The target is a bacterial DUF2188 domain-containing protein, or one domain of it, with the sequence: MPKRDYHVVPRNKQWAIQKEGKDRASSLHRTQKDASNEGRRLAKKNQTALVIHRCDGRIRDSHSYENNPHPPKDRKH

The starting design is a minibinder of 71 residues: QRVRVYRAANWRKKVSKREYREAYRVALRLLRRGLPDLVVRTKFGATVDLTPRGVATVSFGADMYLFIRLN

This is the structural model for those sequences.
Amino acid sequence: MPKRDYHVVPRNKQWAIQKEGKDRASSLHRTQKDASNEGRRLAKKNQTALVIHRCDGRIRDSHSYENNPHPPKDRKH
Amino acid sequence: QRVRVYRAANWRKKVSKREYREAYRVALRLLRRGLPDLVVRTKFGATVDLTPRGVATVSFGADMYLFIRLN
């Protein structure tokens, strides 16, 4: 079964870490860098993926930490 | 084919049923066709994009997202 991914999304001039299937953000951070760093930690811990979004909602970057040291192809927009 | 929907909190308070249905239909179309690098805007202005893992991300604005998968 596919694991639920973490997303770094803009929220009220901050950056939220949002896990698929959860209603509330895991945390809020002042910068995308801070959110991405914590999101990466969570995605690695849970062996799933991190998806980083642009301010306009489009996908900027993604990284997979599933049971494979060679993650799936990343795509930038 | 099964569809799973994951959403951010409070999205329903700011999105009409018409906007939701249109975005959902567009997301399903993209998921079934598997078109990477395609970004679609709905007629209500929502943005639909696919992740490399086959998750449709719908943005209705800064605070409102849907994440949709096919099983």

The site spans the target's strands and neighboring loops. The strands present nonpolar side chains, including V9, A49 and V51, among the polar H7, Q18 and H53. The loops supply the acidic D5, E20 and E66 and a stretch running from D56 to I59. All structures and outcomes described here are computed predictions, and none has been measured. Each mutant is made from, and compared with, the working design, the best found up to that point.

If the binder takes on R53Q, its engagement with the target is predicted to be impaired. R53, in a binder loop, rests against the target's D5 and A49 and forms salt bridges with D5 and E66. Glutamine is shorter and neutral, and the mutant cannot be placed reliably on the target. The likely cost is the loss of a positive charge shared between two carboxylates.

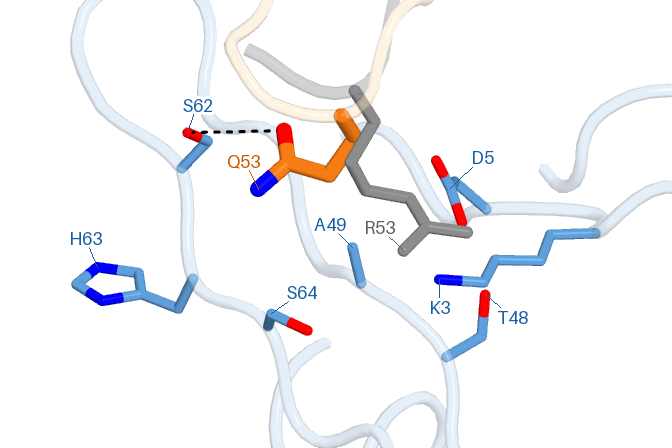
R53Q, with the old side chain in gray, the new one in orange, and target residues including D5, A49 and S64 in blue. These views use one predicted model apiece and draw its polar contacts as dashes; the text goes by what most predictions agree on, which may be fewer bonds.

Swapping in D49L is expected to leave a weaker binder. D49, on the binder's third strand, lies against the target's I59 and hydrogen-bonds to its backbone. Leucine might suit the I59 side chain, but it has no oxygen to accept that bond. No dependable arrangement of the complex emerges, suggesting that the polar contact helps align the partners.

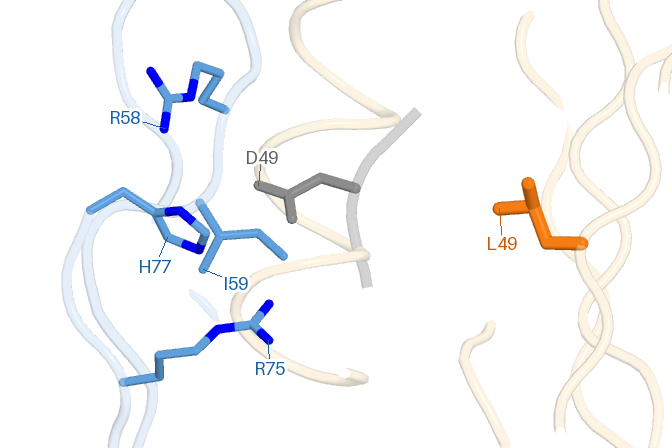
D49L, overlaid on the earlier design's pose, near target residues R58, I59, R75 and H77.

The R69K mutant should, by prediction, bind about as well as the working design. On the binder's fifth strand, R69 hydrogen-bonds to the backbone of target K3 and forms salt bridges with D5 and E20. Lysine keeps only the backbone bond, and the binder's A9 also stops packing against target D23. A positive charge near the acids may be enough here. The working design retains arginine.

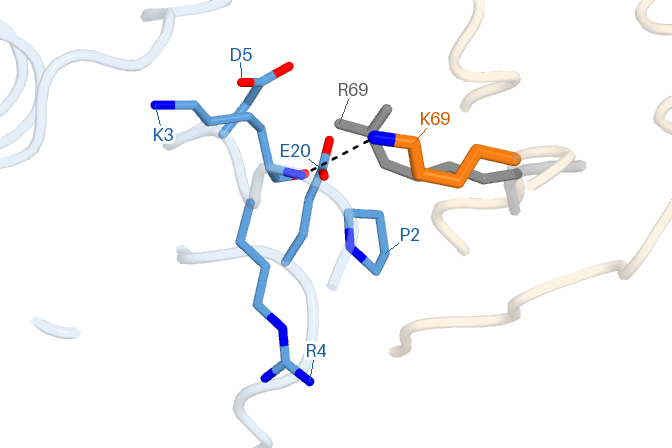
R69K with target residues K3, D5 and E20.

Owing to L50Y, the modelled complex weakens. L50, on the binder's third strand, only grazes the target's I59, yet the tyrosine mutant has no well-defined binding position. So faint a contact does not explain the result; the larger ring may disturb the binder's own packing.

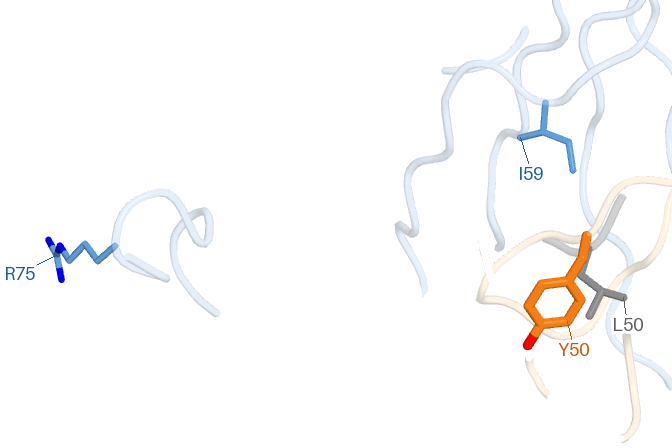
L50Y with target residues I59 and R75.

F67Q gives a worse predicted binder. From the binder's fifth strand, F67 lies against the target's H7, Q18 and E20. Glutamine might seem a natural partner for these polar residues, but it leaves the docking uncertain. A broad, rigid ring probably covers them in a way that a flexible amide cannot.

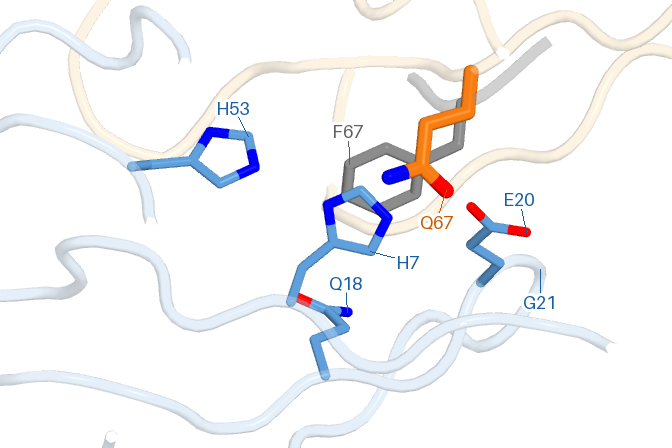
F67Q with target residues H7, Q18 and E20.

With A8S in the binder, predicted engagement is essentially preserved. The loop residue A8 packs against target Q18, which serine only brushes, and the backbone hydrogen bond between binder A9 and target D23 disappears. Neither contact appears decisive, and the substitution is not kept.

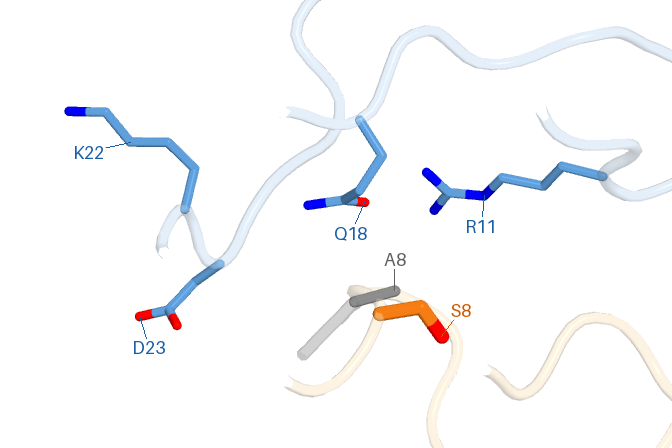
A8S with target residues R11, Q18, K22 and D23.

Putting A8M in the same place leaves a binder computed to be about equally good. Methionine maintains the contact with target Q18 and reaches V9 as well. The added nonpolar contact brings no evident benefit, perhaps because ordering a flexible side chain on a loop offsets it. Alanine stays.

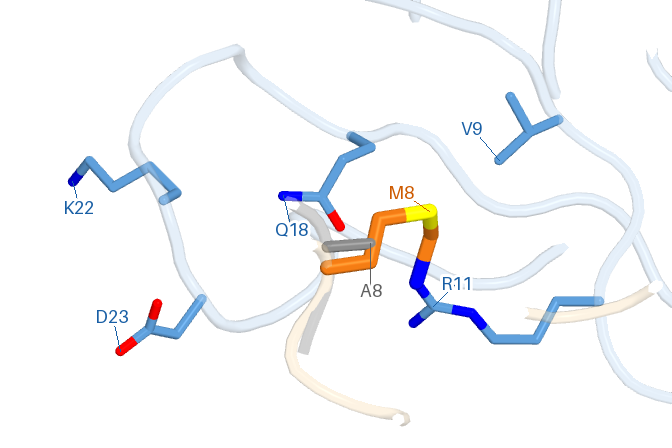
A8M with target residues V9, Q18 and D23.

The Y65F mutant is expected to hold the target about as well as the working design. Y65, on the binder's fifth strand, sits against target V9 and P10 and hydrogen-bonds to the P10 backbone. Phenylalanine gives up that bond but keeps the packing and adds target G57. The ring thus seems more important than its hydroxyl. Tyrosine is retained.

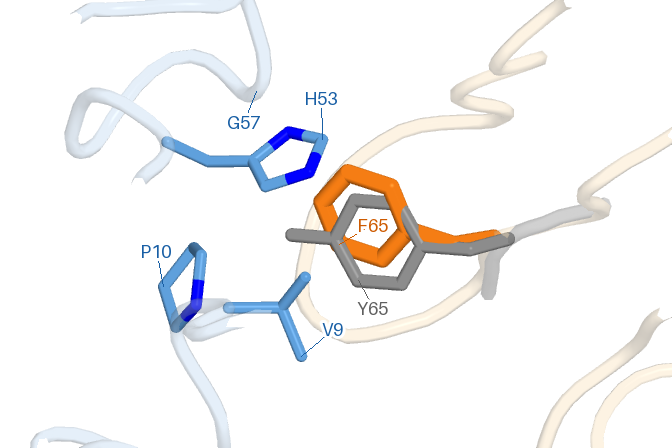
Y65F with target residues V9, P10, H53 and G57.

With A8P, the predicted complex strengthens. Proline gives up alanine's contact with target Q18 and only skims D23, while binder A9 loses its hydrogen bond and packing with D23. Elsewhere, binder T47 gains a hydrogen bond to the backbone of target D56 and a contact with G57. Since serine and methionine make little difference here, the gain may come from proline's ring restricting the loop backbone and altering how the binder sits. A8P enters the working design.

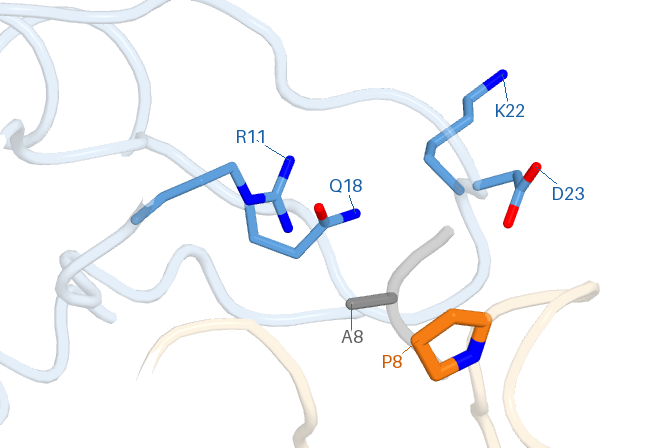
A8P with target residues R11, Q18, K22 and D23.

Swapping in S59M is predicted to make a stronger binder. Serine, on the binder's fourth strand, contacts only the target's G57. Methionine keeps that contact and extends to V9 and P10, although binder Y6 loses touch with target R4. The longer side chain plausibly buries a nonpolar patch beyond serine's reach. The working design becomes A8P+S59M.

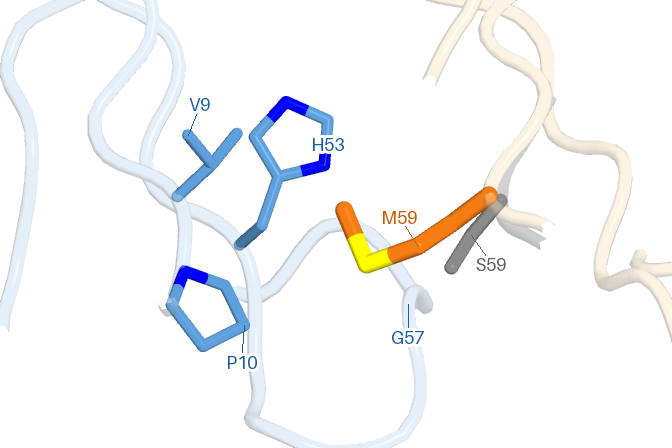
S59M with target residues V9, P10, H53 and G57.

The M59E mutant is computed to bind less tightly than this working design. Glutamate still meets target G57 and even hydrogen-bonds to its backbone, but it leaves V9 and P10, and binder T47 loses its bond to target D56. Length alone is evidently insufficient: the patch seems to favor a nonpolar side chain over a carboxylate, which is costly to remove from water.

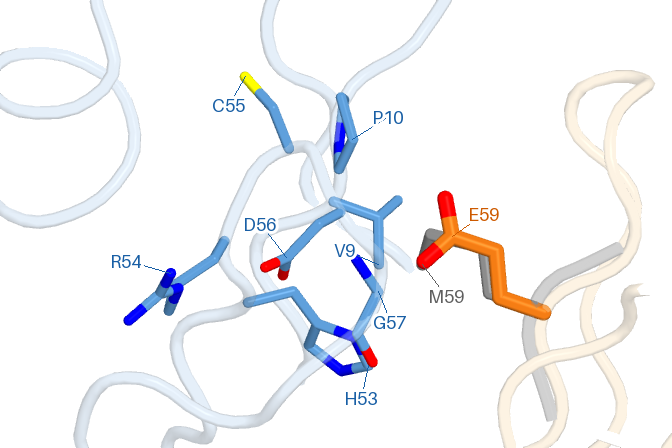
M59E with target residues V9, P10, D56 and G57.

After D63T, the modelled complex remains about as stable as before. The aspartate, in a binder loop, hydrogen-bonds to the backbone of target N12. Threonine hardly reaches N12, but the adjacent binder residue A62 forms a backbone-to-backbone bond with it. One bond may compensate for the other, and the working design is unchanged.

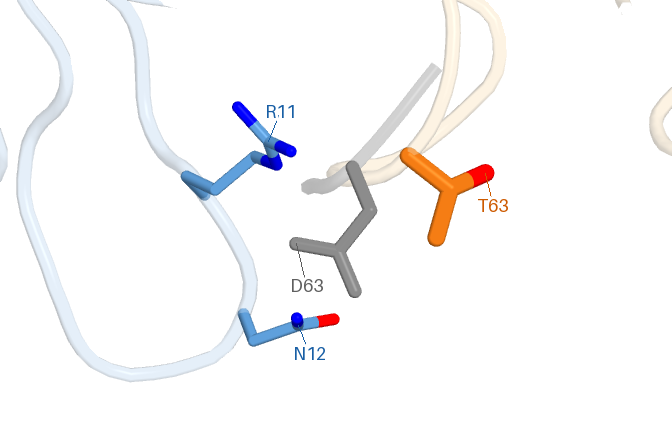
D63T with target residues R11 and N12.

A62S brings no appreciable change in predicted binding. In the same binder loop, alanine makes only glancing contact with target P10 and R11. Serine adds an equally faint touch on N12, and binder Y6 regains target R4. This position appears peripheral enough to accept either small residue, and alanine stays.

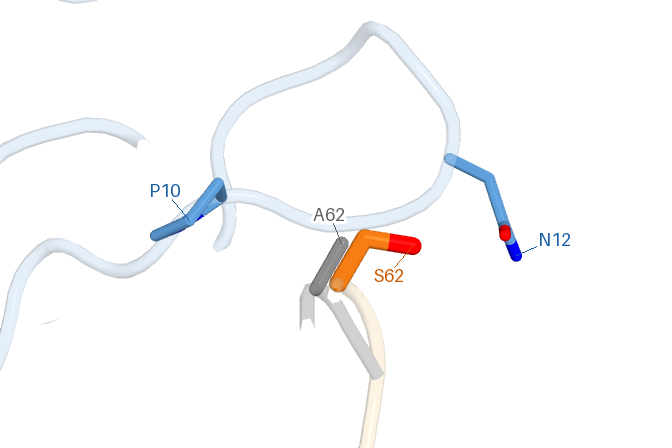
A62S with target residues P10 and N12.

If the binder takes on Y65P, its engagement is expected to be severely impaired. In the working design, Y65 now packs against target V9 and Q18 and hydrogen-bonds to R11 and Q18. Proline retains only slight contact with the latter two. Farther away, binder T47 loses its packing against target G57, and binder R69 its salt bridge with target D5. Unlike phenylalanine, proline removes both the aromatic ring and a backbone NH, so it probably distorts the strand as well.

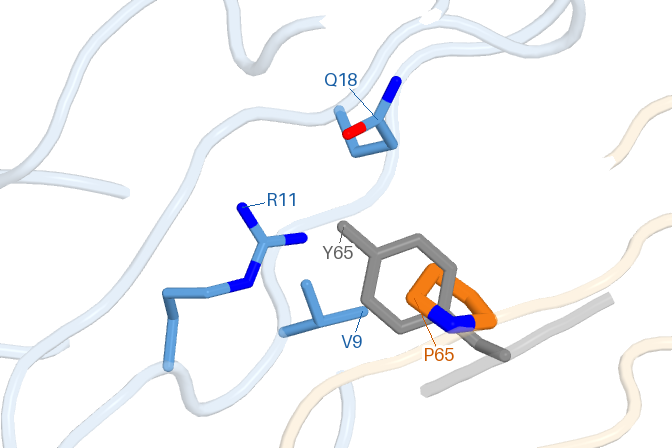
Y65P with target residues V9, R11 and Q18.

Introducing V55F leaves a far weaker binder in the prediction. V55, on the binder's fourth strand, rests against target E20, whereas the mutant finds no convincing position on the target. Valine is compact and well suited to strands, and there may simply be no room for a phenyl ring.

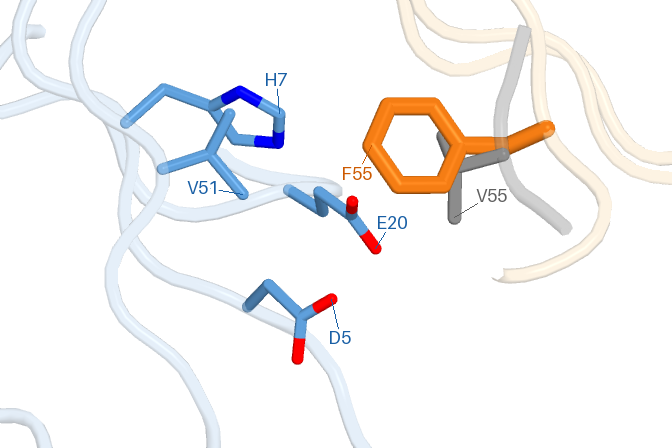
V55F with target residues D5, H7, E20 and V51.

The T47V mutant is predicted to bind more tightly than the working design. T47, on the binder's third strand, contacts target G57 and R58 and hydrogen-bonds to the D56 backbone. Valine, nearly identical in shape, keeps the packing without the bond, while binder V55 loses its contact with target E20. The contacts alone do not account for the gain, though a methyl group may be easier to bury here than a hydroxyl. T47V is carried forward.

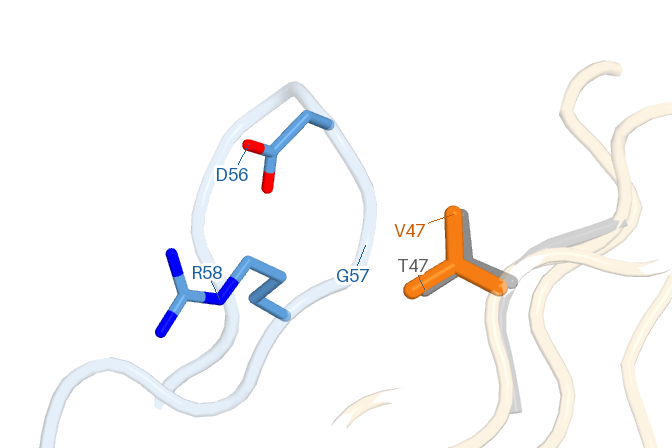
T47V with target residues D56, G57 and R58.

Owing to R7F, the computed complex weakens sharply. R7, in a binder loop, scarcely meets target D23, and phenylalanine makes no lasting target contact. Other binder residues shift: M59 loses target V9, Y65 moves from target Q18 to V9 and the P10 backbone, and V55 regains target E20. These exchanges do not clearly explain so large a loss. Arginine may support the loop's shape or attract the target's acids from a distance.

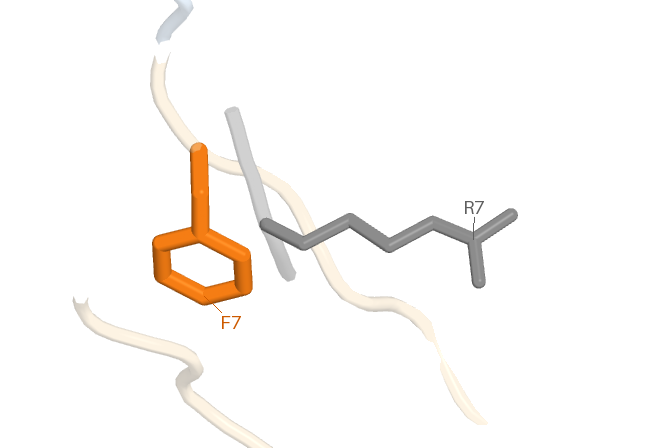
R7F, with no target residue near enough to be drawn.

The best design overall is A8P+T47V+S59M, predicted to bind far better than the starting design and with a confidently modelled interface: QRVRVYRPANWRKKVSKREYREAYRVALRLLRRGLPDLVVRTKFGAVVDLTPRGVATVMFGADMYLFIRLN

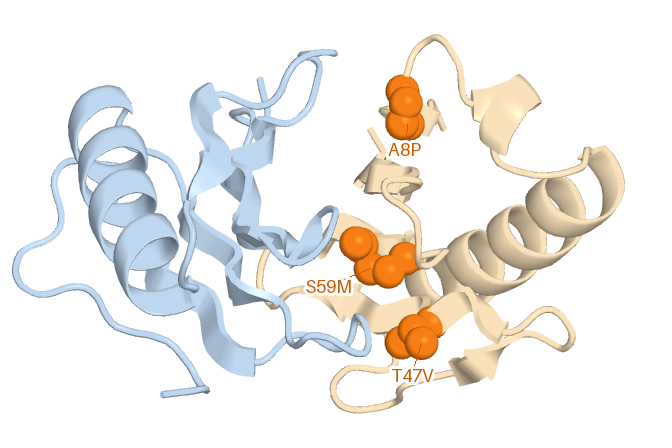
The final complex, with the target in pale blue, the binder in pale orange and the side chains of A8P+T47V+S59M as orange spheres.

The predictions favor a binder that meets the target's acidic D5, E20 and E66 with positive charge: arginine at binder position 53, and arginine or lysine at 69. They favor aromatic rings on the fifth strand, with F67 against target H7 and E20, and tyrosine or phenylalanine at 65 near target V9 and Q18. Along the target's G57 to I59 stretch, the preferred binder residues are aspartate at 49 for its backbone hydrogen bond, a compact nonpolar valine at 47, and a methionine at 59 that also reaches target V9.

Proline at binder position 8, arginine at 7 and leucine at 50 are favored despite little direct contact, while positions 62 and 63 tolerate the small polar replacements tried. The changes to avoid are bulky aromatics at 7, 50 and 55, proline within the strand at 65, a carboxylate at 59, and removal of the charge at 53, the hydrogen-bond acceptor at 49 or the ring at 67.